A lone tryptophan sits in a loop just ahead of a short β-strand, with helices and charged side chains nearby. This is the site considered here, on a two-component hybrid sensor and regulator from Sandaracinus amylolyticus, of which the sequence may be a single domain.

Target: MDVVIVDDHDDTREVAAEVLRLQGFAVRDFARAEDALDAMESEPPRAAIIDLTLGAMSGEDLARKLRSTGTADHVALVAMTGHTSARENEERLWDCVLIKPVDPFDLARTLRDIVAQK

Starting nanobody (VHH): QVQLQESGGGLVQAGGSLRLSCAASGNTSGIREMGWYRQAPGKERELVASIFSDGSTEYADSVKGRFTISRDNAKNTVYLQMNSLKPEDTAVYYCAAVADIGGGESGARVLYIRYWGQGTQVTVSS

Predicted complex (target, then binder):
């Protein structure tokens, strides 16, 4: 399965990418939302996992841009948040919202479940 | 996991009516919203109608007054009654369900997950 991870925290991102690769995912990882957007518009993944605490471009802005092209209709958009409140999908941007910390092995199982439905 | 199965699509003349059904199965406890989206060729997928666990509803402006969403909780099934159909309503209609499944089902702590059906074609001829 081809997935994209967007997370500006290098250690967390690298560990998640390594575990997903060991679980058989083809992973492209990005520290910056802008770089991820360019890559996903060029080659859409099956799923994109986006940390909502990104720097200059928010994870919500990234999701909005992906949705606006229609390309994201076939991409499962997964948010990772530190909040337990219902900052959920007021704009219906996300197919899944996960509460950090997320164990990368549990992430792998979740991704397979979500994509099997799309 | 939640599985969704749409039915009721087909070909109908302009001005006619269709009723779509979407049955949910699997781990349905925690579903808090079900609804319908549609996608015409070359267009973005758009919300058509939703019904929430508290019974409240939401409709796209383009279908208000013509479409009605309803729910049968005993059957975990949602219906979309589509009246006064127009050629512009031609699309693949997708059922969607939103669940908030607190930790454990997939191993991750899930605040929100949306499930999709496979889609059913609605074609409105002039």
């Amino acid at each position: 399965m081809d997935v994209v991870i967007v997370d500006d925290h290098d250690d967390t991102r690298e560990v998640a990418a390594e575990v997903l690769r060991l679980q058989g995912f083809a992973v492209r990882d990005f520290a910056r939302a802008e770089d991820a957007l360019d890559a996903m518009e060029s080659e859409p993944p099956r799923a994109a996992i986006i940390d909502l605490t990104l720097g200059a471009m928010s994870g919500e802005d990234l999701a909005r841009k992906l949705r606006s092209t229609g390309t994201a209709d076939h991409v499962a958009l997964v948010a990772m948040t530190g909040h337990t409140s219902a900052r959920e999908n007021e704009e219906r941007l996300w197919d899944c919202v996960l509460i950090k910390p997320v164990d990368p092995f549990d992430l792998a199982r979740t991704l397979r479940d979500i994509v099997a439905q799309k | 996991q939640v599985q969704l199965q749409e039915s009721g699509g087909g070909l109908v003349q302009a001005g006619g009516s269709l009723r779509l059904s979407c049955a949910a199965s699997g781990n349905t406890s925690g579903i808090r919203e079900m609804g319908w989206y549609r996608q015409a060729p070359g267009k973005e997928r758009e919300l058509v109608a939703s019904i929430f666990s508290d019974g409240s509803t939401e409709y796209a402006d383009s279908v208000k007054g013509r479409f009605t969403i309803s729910r049968d909780n005993a059957k975990n099934t949602v219906y979309l009654q589509m009246n006064s159909l127009k050629p512009e309503d031609t699309a693949v209609y997708y059922c969607a369900a939103v669940a908030d499944i607190g930790g454990g089902e997939s191993g991750a702590r899930v605040l929100y997950i949306r499930y999709w059906g496979q889609g059913t074609q609605v074609t409105v001829s002039s």

Every structure and effect described here is a prediction, and none comes from a binding experiment. Residues are numbered sequentially along each chain, not by an antibody scheme. Each step mutates the parent, meaning the best nanobody so far.

## Step 1: Y112F

This mutation removes the hydroxyl from a CDR3 tyrosine. The starting nanobody cannot be placed reliably on the target, so the partners of its Y112 are unknown.

The variant is predicted to bind far better and becomes the parent. F112 rests against target R87, W94 and V97, and its backbone hydrogen-bonds to that of V97. A plain ring probably suits this largely nonpolar patch, where a hydroxyl might lose its water without finding a new partner.

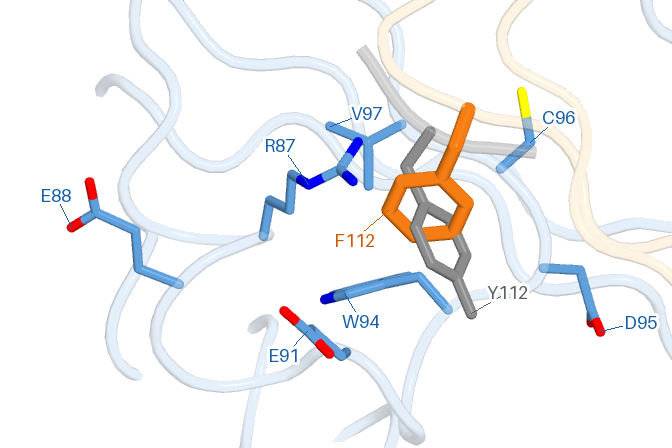
Y112F, with the old side chain gray, the new one orange, and target residues including R87, W94 and V97 blue. In every panel, a dashed line is a polar contact in that particular model; the text follows the consensus of the predictions, so the two can differ.

## Step 2: Y115D

Further along CDR3, Y115 lies against target Q117 and is changed to aspartate.

The design ranks far worse, so tyrosine stays. No dependable pose remains to inspect, but losing the ring's broad surface and placing a negative charge near target D113 may both contribute.

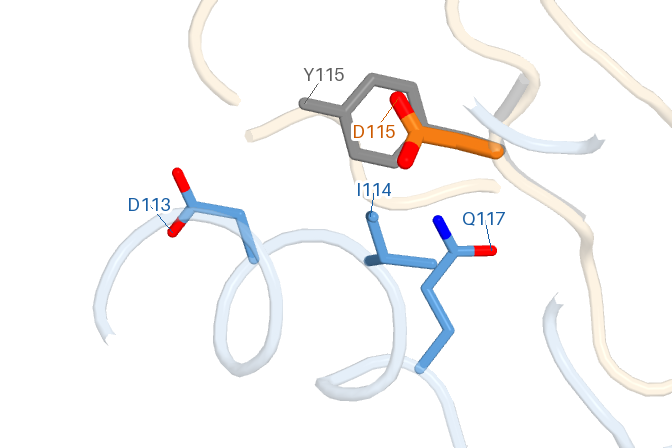
Y115D laid onto the parent's pose, near target D113, I114 and Q117.

## Step 3: A108T

A108 in CDR3 has no lasting contact with the target. Threonine adds a hydroxyl and a methyl group.

The mutation is predicted to boost binding and is kept. T108 touches target V102 and D106, hydrogen-bonds to the backbone of D103, and bonds to D106 through both side chain and backbone. This polar network seems to outweigh a lost contact between binder I113 and target I114.

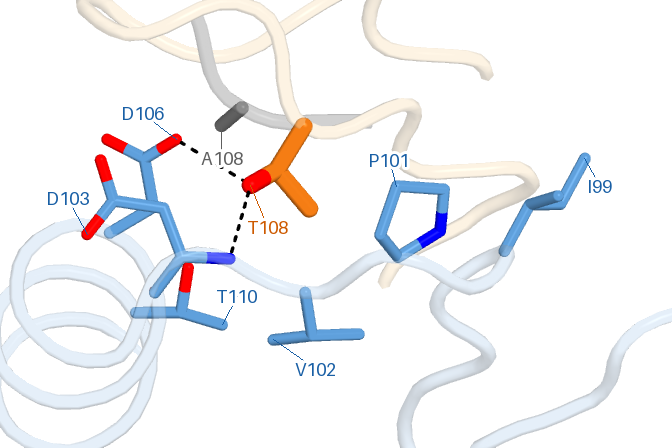
A108T beside target V102, D103 and D106.

## Step 4: Y115K

In the current parent, Y115 hydrogen-bonds to target D113 and leans on both D113 and Q117. Lysine offers a flexible, positively charged chain instead.

This is computed to be strongly unfavorable, and the parent stands. K115 reaches only target Q117, and binder Q1 also loses D113, although some contacts appear elsewhere. A nearby opposite charge does not guarantee a salt bridge, and the rigid ring appears to fit this surface better.

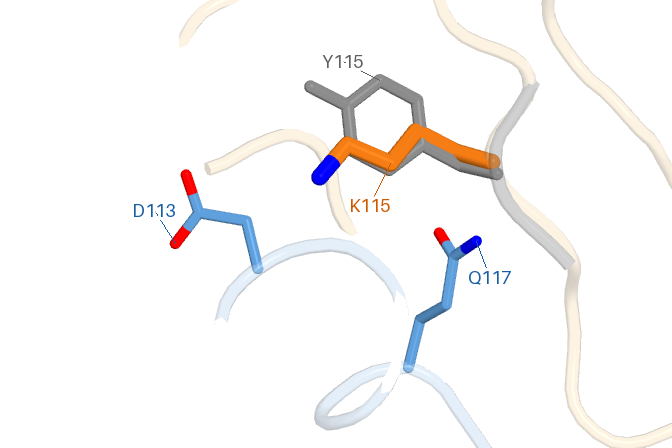
Y115K with target D113 and Q117.

## Step 5: E58Y, V110F and F112Y

Three mutations arrive together. E58 in CDR2 forms a salt bridge with target R92. In CDR3, V110 touches target L98, while F112 sits against target W94 and V97.

The combination is predicted to bind far worse and is dropped. It has no reliable pose. Removing a salt bridge, enlarging position 110 and restoring the hydroxyl at 112 could each be costly. Step 1 casts suspicion on the hydroxyl, but the effects cannot be separated here.

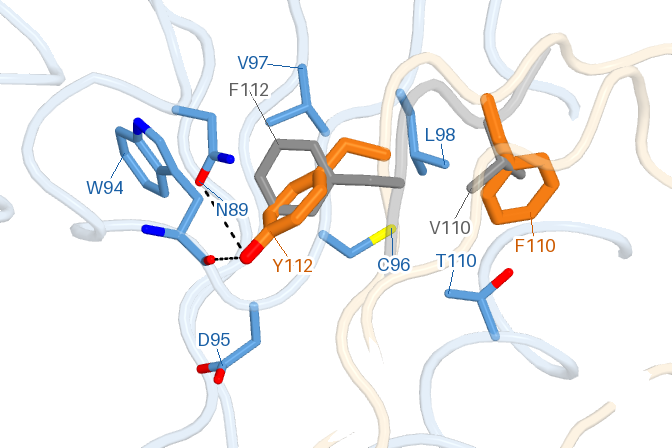
F112Y and V110F near target W94, V97 and L98.

## Step 6: V110L

Now V110, the neighbour of target L98, changes alone and grows by one carbon.

The variant ranks worse, and valine is retained. L110 still meets target L98, and binder I113 regains target I114, so the contacts do not explain the drop. One possibility is that valine, which branches at its β-carbon, better supports an extended backbone alongside the target's strand.

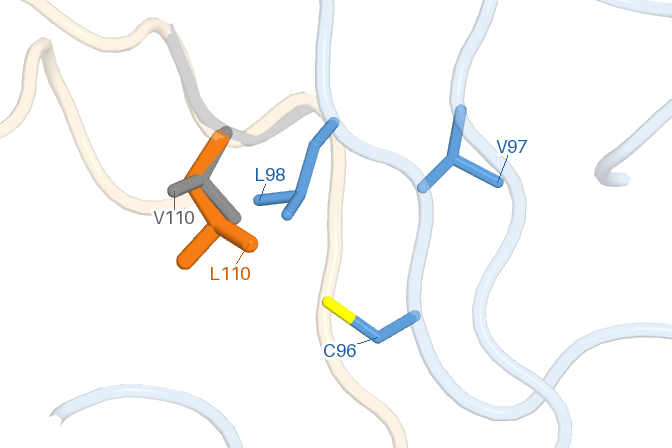
V110L next to target C96, V97 and L98.

## Step 7: T108V

T108 touches target V102 and hydrogen-bonds to D103 and D106. Valine has nearly the same shape, with a methyl in place of the hydroxyl.

The result is expected to be a much weaker binder and is set aside. V108 contacts target L98 and D106, but the position's hydrogen bonds vanish, as does the one from binder Y115 to target D113. Because size hardly changes, this comparison points to the hydroxyl as threonine's main contribution.

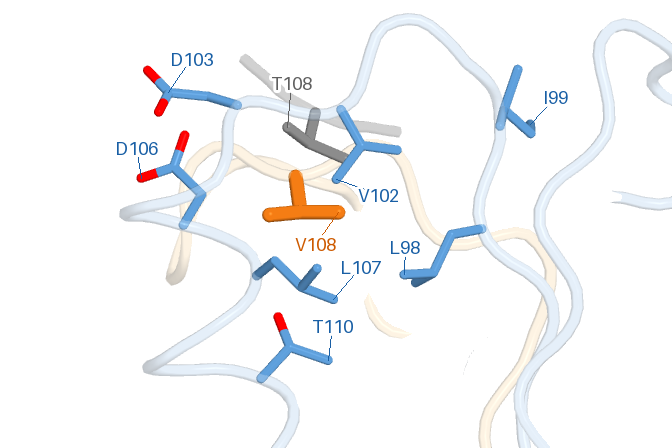
T108V among target L98, V102, D103 and D106.

## Step 8: E105H

E105 in CDR3 only grazes target R109. Histidine replaces its negative charge with a polar ring.

Predicted binding is essentially unchanged, so the parent keeps glutamate. H105 lies against target D106 and R109, and binder Y37 picks up target R92. The added contact may simply offset a lost attraction to R109, a reminder that touching more need not help.

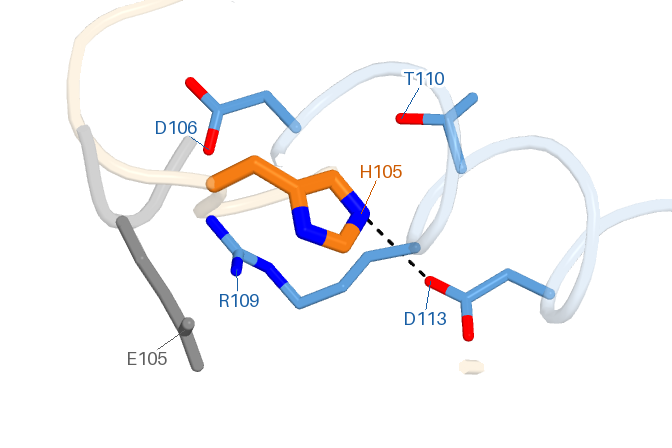
E105H near target D106 and R109.

## Step 9: G104L, L111V and I113M

All three mutations fall in CDR3. G104 has no steady partner. L111 pairs its backbone with target V97 and touches V97 and I99, while I113 rests on target C96.

Together they are computed to be favorable, and all pass into the parent. V111 and M113 keep their predecessors' contacts, and L104 now reaches target D106. The backbones of binder E105 and G107 also gain hydrogen bonds to D106, while binder Y115 loses its bond to target D113. The loop may settle more closely on the helix, but no single mutation can take the credit.

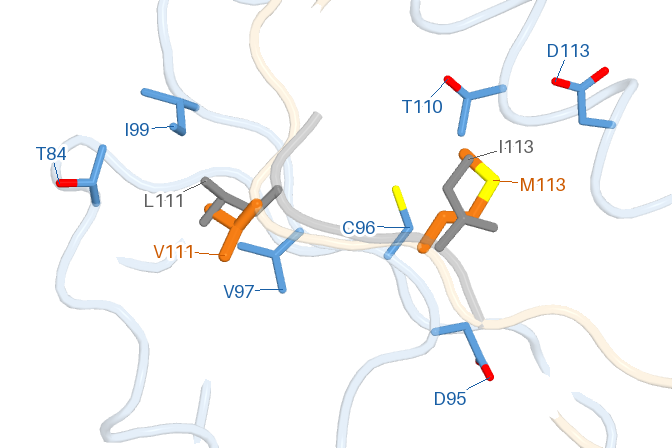
L111V and I113M along target C96, V97 and I99.

## Step 10: R109I

The binder's own R109, in CDR3, lies against target I99, and their backbones share a hydrogen bond. It becomes isoleucine.

This design ranks better and is the new parent. I109 preserves both interactions, and a nonpolar, β-branched residue plausibly suits both the strand pairing and its greasy neighbour. Farther off, binder framework residues Q39 and R45 gain hydrogen bonds to target H74 and D73 respectively, while binder E105 loses its backbone bond to target D106.

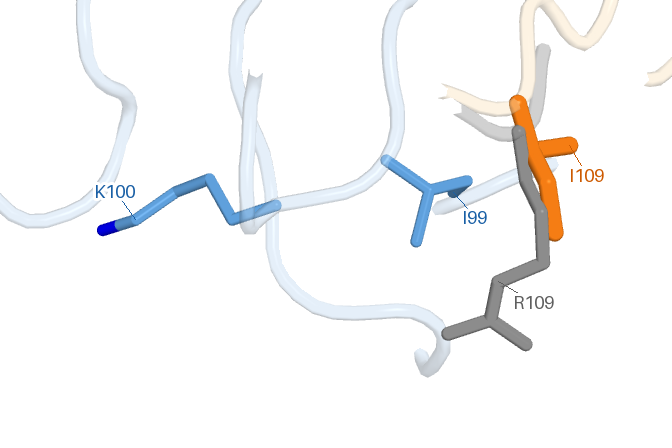
Binder R109I beside target I99 and K100.

## Step 11: F112L

F112 now nestles among target N89, W94 and V97. Leucine keeps the position hydrophobic without an aromatic ring.

The mutation is predicted to diminish binding sharply and is not kept. L112 holds the backbone bond to target V97 and touches N89, C96 and V97, but no longer W94. Hydrophobicity alone seems insufficient, and contact between the ring and the tryptophan probably matters.

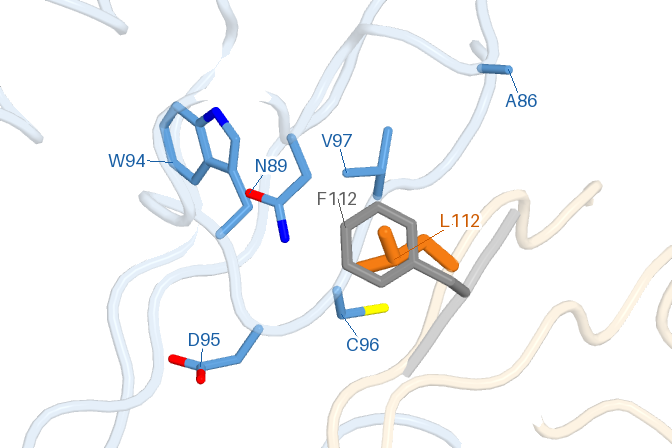
F112L with target N89, W94, C96 and V97.

## Step 12: Y115Q

Y115, now touching only target Q117, is exchanged for glutamine, which is polar but uncharged.

The variant is predicted to bind worse, leaving the parent in place. Q115 still meets target Q117, but binder Q1 and Q39 lose their hydrogen bonds to target D113 and H74. Since acidic, basic and neutral replacements all fall short, the ring itself may help seat this part of the nanobody.

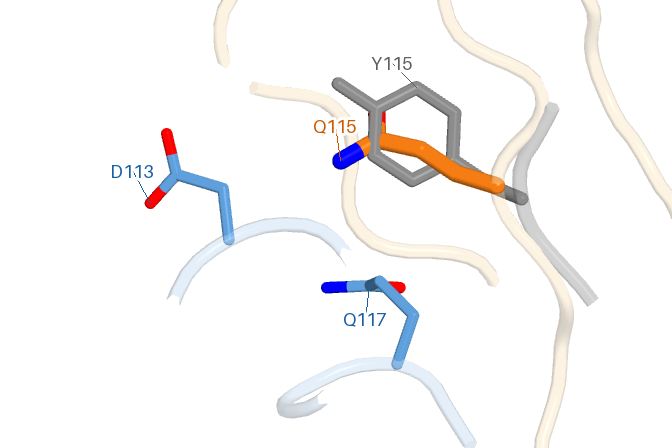
Y115Q beside target D113 and Q117.

## Step 13: F112T

Threonine, small and common in β-strands, replaces the F112 ring that contacts target N89, W94 and V97.

The design ranks far worse, and phenylalanine remains. T112 keeps its backbone bond and contact with target V97 but reaches neither N89 nor W94. As with leucine, strand pairing apparently cannot make up for the missing ring.

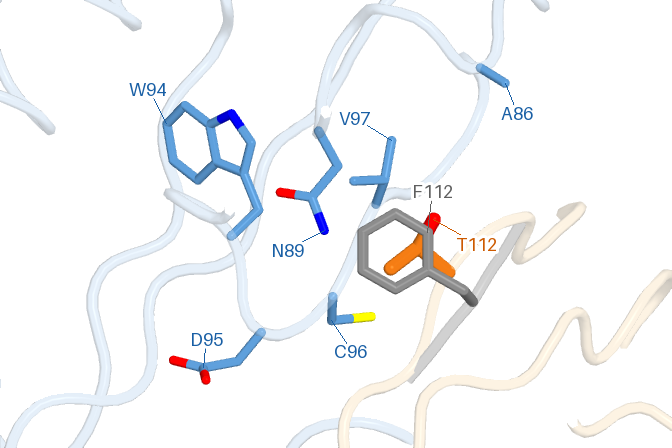
T112 replacing phenylalanine (F112T) near target N89, W94 and V97.

## Step 14: L104Y

L104 leans on target D106. Tyrosine brings a larger side chain that can also form hydrogen bonds.

The change is computed to be unfavorable, so leucine stays. Y104 touches target D106 and R109 and hydrogen-bonds to T110. However, the backbones of binder S106 and G107 lose their bonds to target D106, even as the S106 side chain gains one. The bulkier residue may win its contacts by pulling the loop out of register.

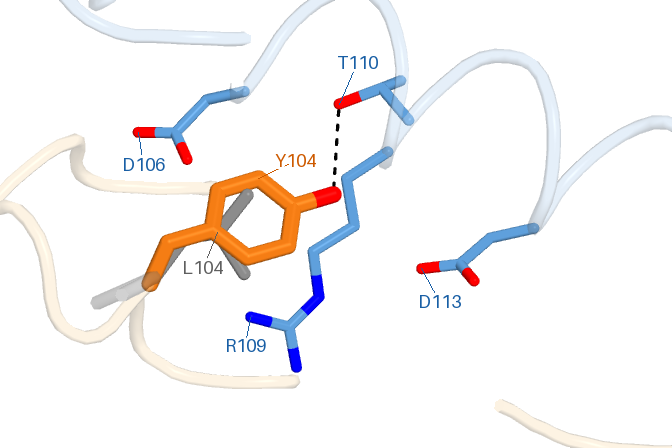
L104Y against target D106, R109 and T110.

## Step 15: E33W

E33 in CDR1 forms a salt bridge with target R92. Tryptophan removes the charge and adds considerable bulk.

This variant is expected to be a far weaker binder and is discarded. It cannot be positioned with confidence, so the cause is uncertain. The lost charge pair, crowding by the large ring, or both could be responsible.

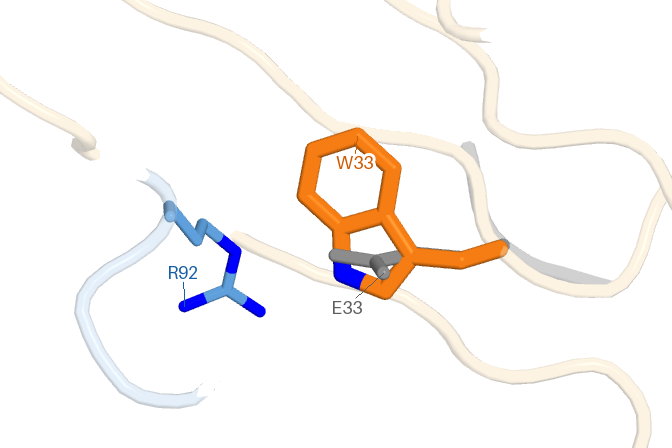
E33W laid onto the parent's pose, beside target R92.

## The resulting design

The best design is the parent from step 10, carrying Y112F, A108T, G104L, L111V, I113M and R109I. It ranks far better than the start, and its interface is predicted with confidence.

Final nanobody: QVQLQESGGGLVQAGGSLRLSCAASGNTSGIREMGWYRQAPGKERELVASIFSDGSTEYADSVKGRFTISRDNAKNTVYLQMNSLKPEDTAVYYCAAVADIGGLESGTIVVFMRYWGQGTQVTVSS

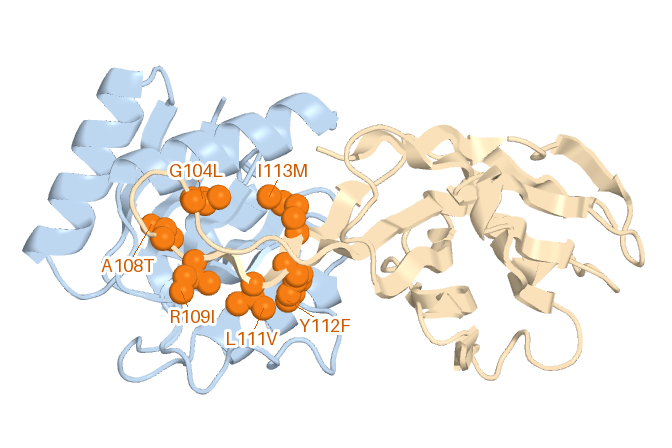
The whole final complex, with the target pale blue, the binder pale orange, and side chains that differ from the start as orange spheres.

The predictions favor a CDR3 that runs alongside the target's strand, with binder I109, V111, F112 and R114 making backbone hydrogen bonds to target I99, V97 and D95. Nonpolar, β-branched side chains suit binder positions 109 to 111, although V111, like M113, is only tested in combination. The clearest preferences are phenylalanine at 112 against target W94, threonine at 108 for hydrogen bonds to target D103 and D106, and tyrosine at 115 beside target Q117. Leucine is preferred to tyrosine at 104, and acidic residues at 33 and 58 pair with target R92, though only 33 is tested alone.

The predictions disfavor removing or hydroxylating the ring at 112, losing the hydroxyl at 108, trading the ring at 115 for a charged or amide side chain, enlarging 110, and putting a bulky aromatic in place of the acid at 33.